# Nanobody substitutions against a Bacillota cytoplasmic protein

The target is a cytoplasmic protein from Bacillota: MEKDTLTLLPNGSVIRLKEGTKKLVIYGRKQMLMTEPPRQFDYIGCLYPEGYINPDYTYVFNHEDIEEIIFRGYVDEEEEAFAGNLNE

The starting nanobody (both chains are numbered sequentially): QVQLQESGGGLVQAGGSLRLSCAASGRVSYNIVMGWYRQAPGKERELVATILILGYKEYADSVRGRFTIARDNAKNTVYLQMNSLNPEDTAVYYCNARELDLNEVTAIHYWGQGTQVTVSS

Here is the predicted structure of the unmutated complex.
Amino acid sequence: MEKDTLTLLPNGSVIRLKEGTKKLVIYGRKQMLMTEPPRQFDYIGCLYPEGYINPDYTYVFNHEDIEEIIFRGYVDEEEEAFAGNLNE
Amino acid sequence: QVQLQESGGGLVQAGGSLRLSCAASGRVSYNIVMGWYRQAPGKERELVATILILGYKEYADSVRGRFTIARDNAKNTVYLQMNSLNPEDTAVYYCNARELDLNEVTAIHYWGQGTQVTVSS
């Protein structure tokens, strides 16, 4: 049942991780690291308020790593549909 | 803290192959970016190959098509397969790891001690 899977935060959400004080902006969900073996993470973020700079200033993490959700991003029917497909 | 140990260097004839390994130990996260640099005598250190967080690979133009970088997450080890070696590849090869510190918002770099690769003609 989809009820048992975590509904991921929308892109644009601002969060802080348990491991640090710097805020991050979520810009991707269900990110796959193409290593051996491949690994999936719930989120990829960039620095708040700087935004995306380059790949060195990005950070992958899972929902369980989040200490504080500061702002939930924009959600409409497009986001609901997209987020529903991420759990499949 | 991350410690890096390179291995696999040595002497090889031109046209030959060599595989470098770099094992990372200590507190290694999935957000660490690992790669290889090299420094030939009298030259500046240069990037050879790197694997970014999402697994994208970058290569110096001089090695593209000949070298392949791979990362084994289970062993926290990065490999550099070097094929079709030529004397210009002779250098000390350094393993590099870097990560973003989310407290000070700075890149933290770790370096191995280096391993010598010598390609004879």

All structures and binding outcomes here are computed by a model, not measured.

## The CDR2 and CDR3 loops

Let's talk about L54F with G55P, both in the binder's CDR2. The pair is predicted to hurt binding, so the starting sequence remains the baseline. Binder L54 rests against target I44, while G55 has no consistent partner. The variant cannot be placed reliably, so its contacts offer no explanation, though a bulky ring beside a rigid proline might distort the loop.

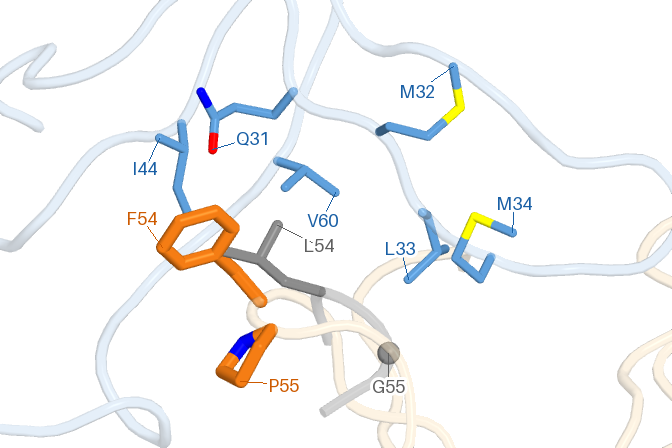
L54F and G55P near target L33, I44 and V60, with old side chains gray, new ones orange and target residues blue. In every panel, a dashed line is a polar contact in that particular model; the text goes by what most predictions agree on, which may be fewer bonds.

On the next prediction, A107L in CDR3 would make binding much stronger, and it becomes the baseline. The alanine makes no lasting contact, whereas leucine reaches target D56 and Y57. The likely benefit is extra nonpolar surface buried against this loop, with no new polar group needing a partner.

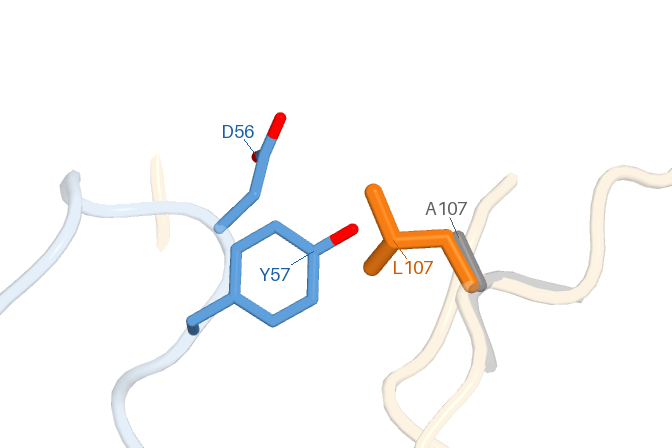
A107L beside target D56 and Y57.

The next design combines Y30W in CDR1 with L102I and V105I in CDR3. The predicted verdict is destabilizing for binding. Tryptophan still lies against target R39 and F41 but drops the hydrogen bond to R39. Binder I102 trades target L24 for L47 and loses the backbone hydrogen bonds to T21 and K22, while I105 adds target Y57. The lost hydrogen bonds may matter, but no single substitution can be blamed.

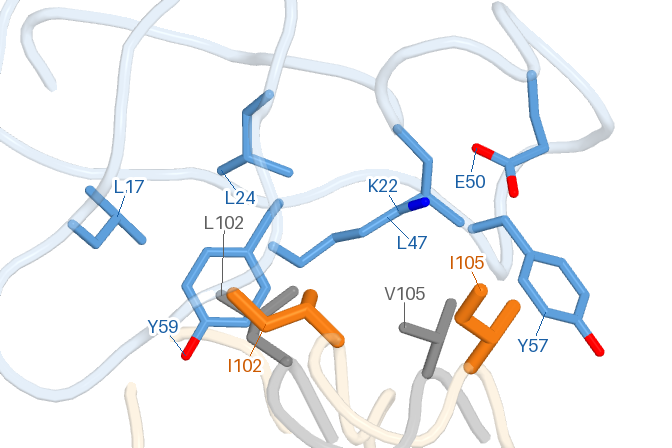
L102I and V105I among target K22, L24, L47, Y57 and Y59.

With L52I and I53H in CDR2 plus L107Y, the binder is expected to hold the target far more loosely. Binder I52 keeps target P55, and H53 exchanges a contact with target V60 for hydrogen bonds to T58. Binder Y107 stays on target Y57 and hydrogen-bonds to the D56 backbone. Elsewhere, binder R98 stops packing against target D56 and V105 leaves target L47. New hydrogen bonds may not repay disturbed packing, since polar groups must shed water to form them.

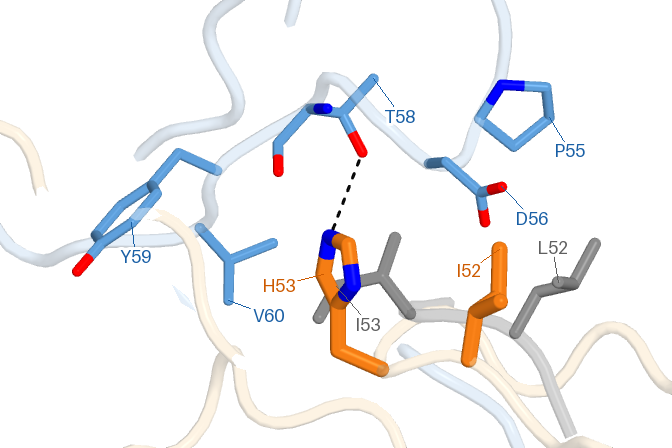
I53H and L52I along target P55, T58 and V60.

The complex with L102V alone is predicted to be less tight than the baseline. Valine still touches target L24 and Y59 and adds K22, but the backbone hydrogen bonds from this position to target T21 and K22 disappear. Binder N103 picks up one to K22. Valine branches closer to the backbone than leucine does, which may shift the loop tip unfavorably in this setting.

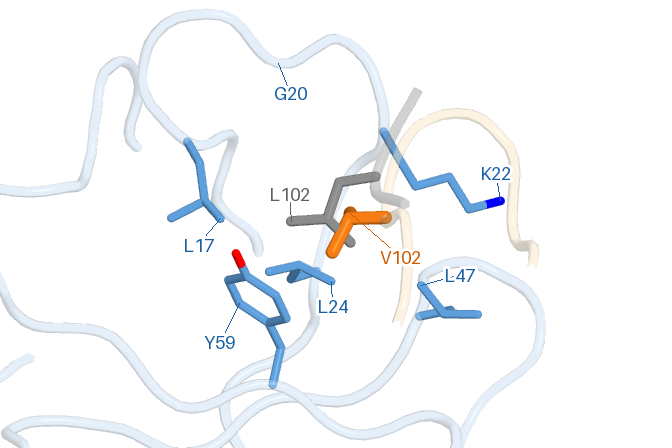
L102V near target K22, L24 and Y59.

Per the model, L102I with L107M moves binding downward. Isoleucine again gives up target L24 and the backbone bonds to T21 and K22. Methionine keeps target D56 but loses Y57, part of what L107 brought. Either could be responsible, and the baseline still carries only A107L.

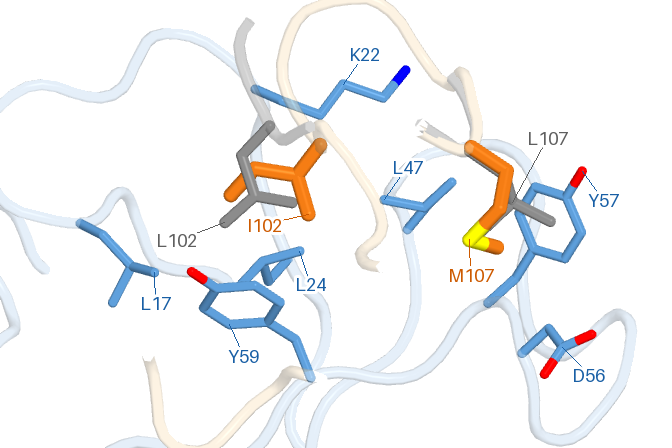
L102I and L107M with target L24, L47, D56, Y57 and Y59.

## Target residues P55 to Y59 and their neighbors

Now take L52Y with I53K. This pair is predicted to help binding and joins the baseline. Tyrosine extends the contact at position 52 from target P55 to D56. Lysine trades isoleucine's contact with target V60 for hydrogen bonds to the T58 side chain and the backbones of P55 and T58. Binder Y30 and L54 also gain target L33. A flexible donor plausibly suits these backbone oxygens, but H53 also bonded to T58 in a losing design, so the credit belongs to the pair.

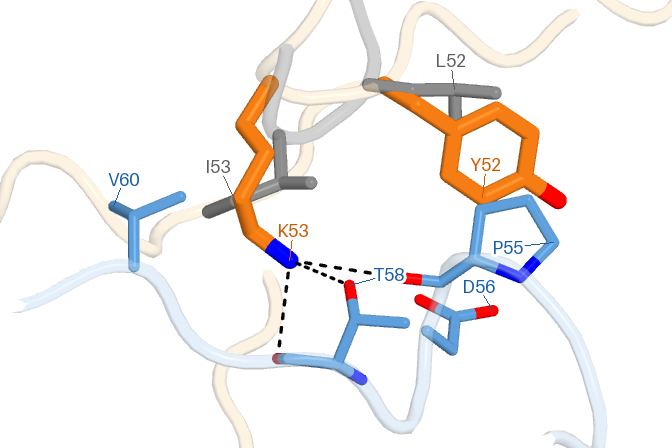
I53K and L52Y against target P55, D56, T58 and V60.

Y52G with L100F in CDR3 would make binding much weaker on this prediction. Glycine leaves nothing to cover target P55 and D56. Phenylalanine keeps target Y57 but swaps Y59 for L47, while binder L102 loses target L24 and V105 loses L47. Both an empty space at 52 and crowding in CDR3 could contribute.

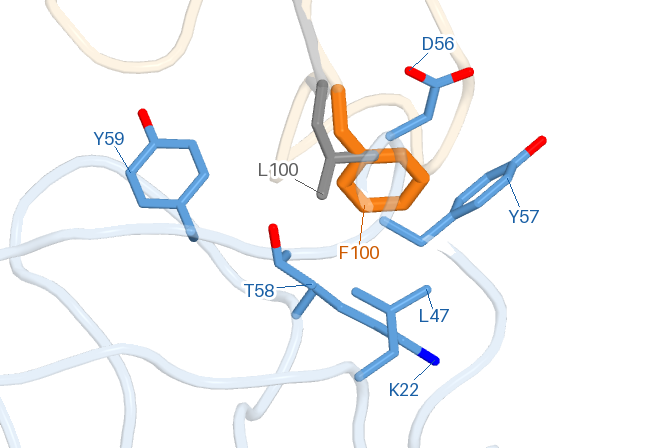
L100F near target L47, Y57 and Y59.

Next come Y30N, Y52L and L102V together, and the computed verdict is destabilizing. Asparagine preserves the hydrogen bond to target R39 and the F41 contact, but no longer reaches L33 or T35. Binder L52 covers target P55 without D56, and V102 loses target L17, L24 and the backbone bonds. All three side chains shrink, so reduced coverage is a reasonable guess.

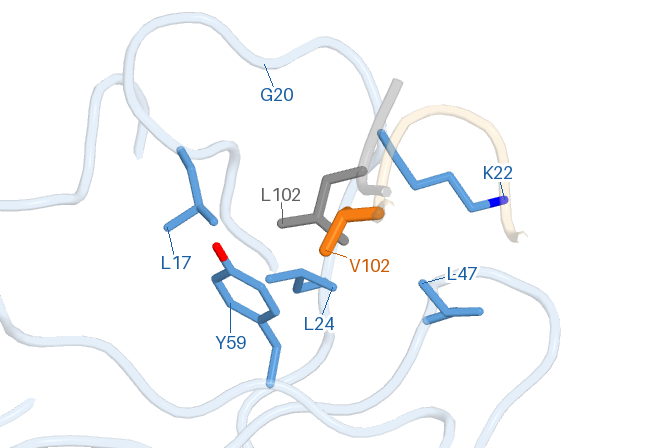
L102V among target L17, K22, L24 and Y59.

## CDR1 and the CDR3 tip

With Y30R, the binder is expected to bind about as before, and the baseline keeps tyrosine. Arginine leaves target L33, T35 and R39, stays on F41, and gains V60 and a salt bridge to D65. Either these exchanges balance, or position 30 contributes little.

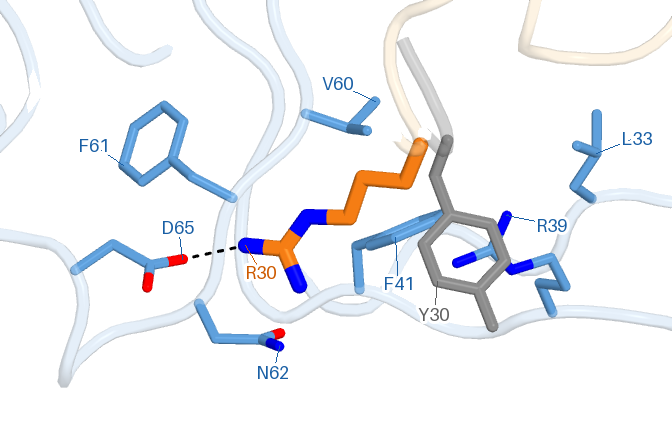
Y30R near target R39, F41, V60 and D65.

The complex carrying Y30P and T106G in CDR3 is modelled as about as tight as the baseline, which stays in place. Proline touches target R39 and F41 but cannot make tyrosine's hydrogen bond, suggesting that bond is dispensable. Neither threonine nor glycine at binder position 106 engages the target consistently.

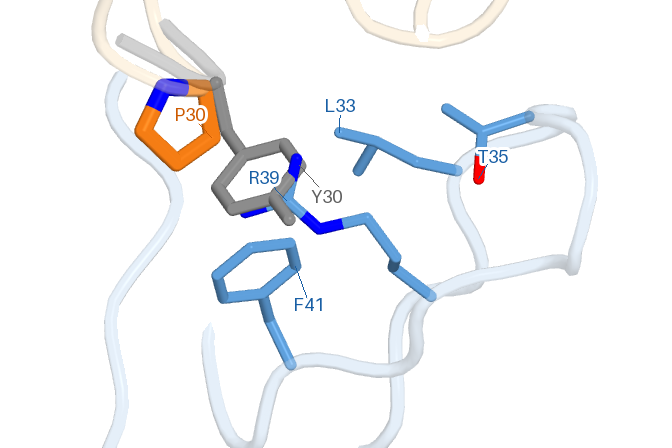
Y30P beside target L33, T35, R39 and F41.

Per the model, V33N in CDR1 with L102V and V105K moves binding upward, and all three enter the baseline. Binder V33 only grazes target D56, whereas asparagine hydrogen-bonds to it. Binder K105 retains target K22 and L47, then adds a salt bridge to E50 and a hydrogen bond to the Y48 backbone. Lysine suits such a site because its carbon chain can pack while its charged tip reaches an acid.

Binder V102 keeps target L24 and Y59 but loses its backbone bonds. Since L102V alone hurt the earlier prediction, the gain probably comes from N33, K105 or both, although valine may fit better in this new context.

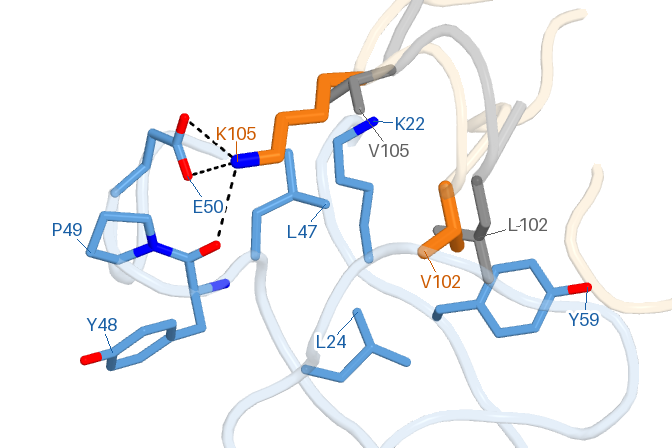
L102V and V105K with target K22, L24, L47, Y48, E50 and Y59.

Consider Y30D, Y52N and L100Q. Together they are predicted to hurt binding badly. Aspartate forms a salt bridge with target R39 but leaves L33 and T35. Binder N52 hardly reaches target P55, and Q100 puts a polar amide against target L47, Y57 and Y59. Binder V102 regains its backbone bonds but loses target L24. Given the tolerance seen at 30, I suspect the missing ring at 52 and the polarity at 100.

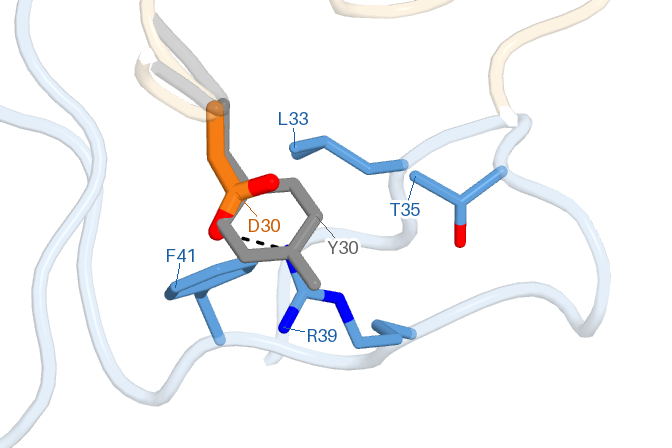
Y30D near target L33, T35, R39 and F41.

On this prediction, Y30P with the reversions K53I and K105V would make binding weaker. Proline touches only target F41. Binder I53 keeps target V60 but cannot hydrogen-bond to T58, and V105 keeps K22 while losing L47, Y48 and E50. This supports the value of at least one lysine, without telling us which.

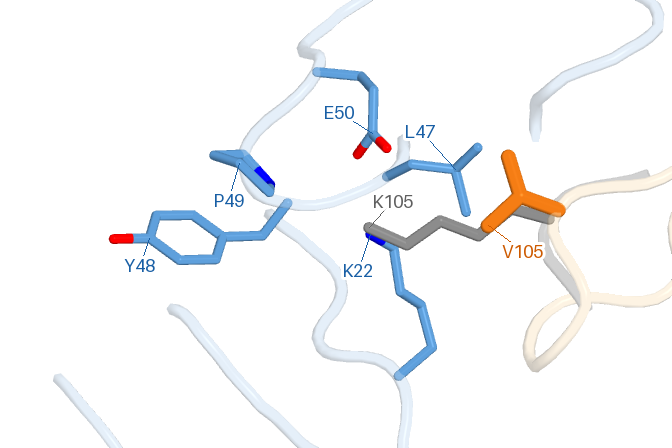
K105V beside target K22, L47, Y48 and E50.

## Around target F41 and D56

Here the substitutions are N31F in CDR1 and Y52H, and the predicted verdict is strongly destabilizing. Binder N31 lies against target Y59 and hydrogen-bonds to the V60 backbone. Phenylalanine touches F41 and V60 but cannot supply that bond. Binder H52 hydrogen-bonds to target P55 and T58 but no longer covers D56. Losing the bond at 31 or the larger ring at 52 could each explain the result.

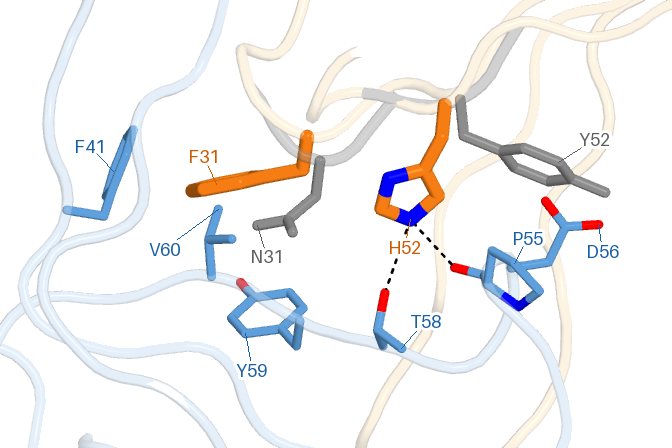
N31F and Y52H near target F41, P55, D56, T58 and V60.

Once R98E and V102D are introduced in CDR3, the binder is expected to bind far more loosely. The model finds no dependable arrangement for this complex, so only the old contacts can guide us. Binder R98 pairs with target D56, which should repel a glutamate. Binder V102 sits against target L24 and Y59, where burying a charge should be costly.

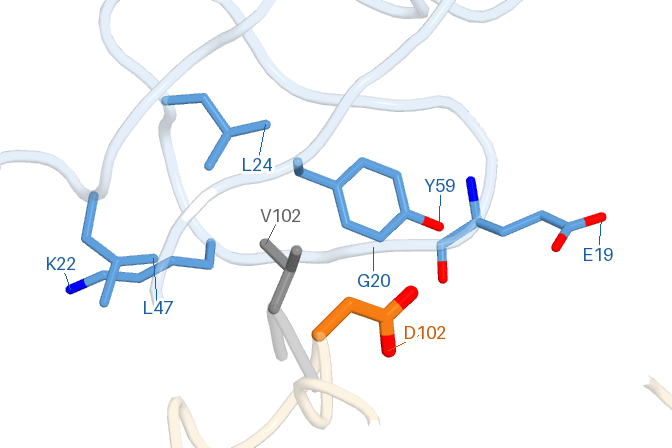
V102D near target K22, L24, L47 and Y59.

The complex with Y30P alone is predicted to be about as tight as the baseline, so tyrosine stays. Proline gives up target L33, T35 and R39 and keeps only F41. Tyrosine's broad contact therefore seems to add little, which also points to the lysine reversions as the cause of the earlier loss with Y30P.

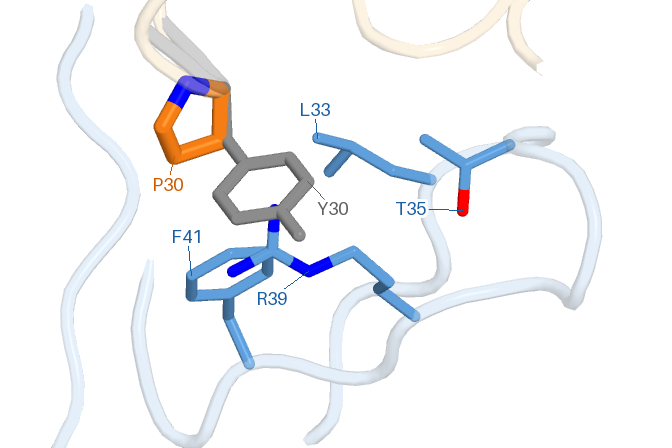
Y30P with target L33, T35, R39 and F41.

Per the model, R98H with L100I moves binding downward. Histidine, shorter and mostly uncharged, replaces the salt bridge to target D56 with a hydrogen bond, and binder N33 loses its own bond to D56. Binder I100 keeps target Y57 but trades L47 for Y59. Poorer pairing with D56 is a plausible cause, though the two substitutions are not separated.

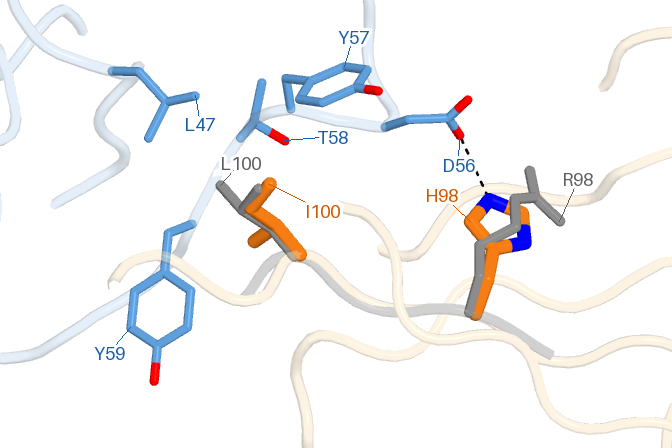
L100I and R98H near target L47, D56, Y57 and Y59.

## The whole interface

The best design carries V33N, L52Y, I53K, L102V, V105K and A107L. It is predicted to bind far better than the start, with a confidently modelled interface.

Its sequence is: QVQLQESGGGLVQAGGSLRLSCAASGRVSYNINMGWYRQAPGKERELVATIYKLGYKEYADSVRGRFTIARDNAKNTVYLQMNSLNPEDTAVYYCNARELDVNEKTLIHYWGQGTQVTVSS

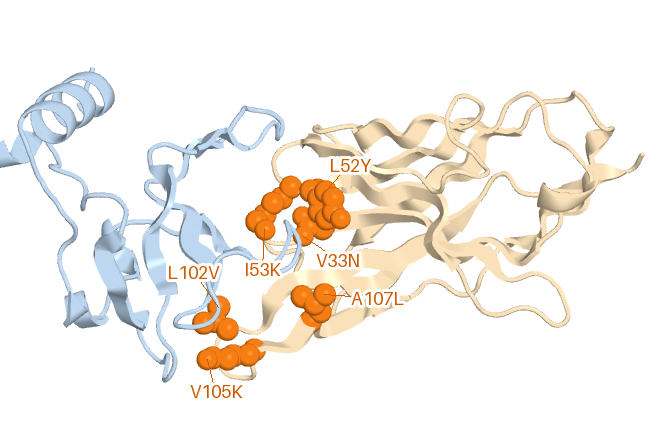
The final complex, with the target pale blue, the binder pale orange and side chains that differ from the start as orange spheres.

The predictions favor a binder that surrounds the target's P55 to T58 loop. The clearest evidence is for leucine at binder position 107, against target D56 and Y57. The other preferences come from combined substitutions and are less certain: tyrosine at 52 over target P55 and D56, lysine at 53 bonding to target T58, and arginine at 98 with asparagine at 33 to pair with target D56.

On the patch formed by target L24, L47, Y57 and Y59, they favor aliphatic side chains, with leucine at binder position 100 and leucine or valine at 102, depending on context. At its edges, they favor lysine at 105 reaching target E50 and asparagine at 31 bonding to the target V60 backbone. Binder position 30 is permissive, accepting tyrosine, arginine or proline.

The modelled losses argue against shrinking position 52, placing an acid opposite target D56, putting polar or charged groups on the hydrophobic patch, and combining a bulkier 54 with proline at 55. An added hydrogen bond or salt bridge does not by itself ensure stronger predicted binding, particularly when nearby packing is lost.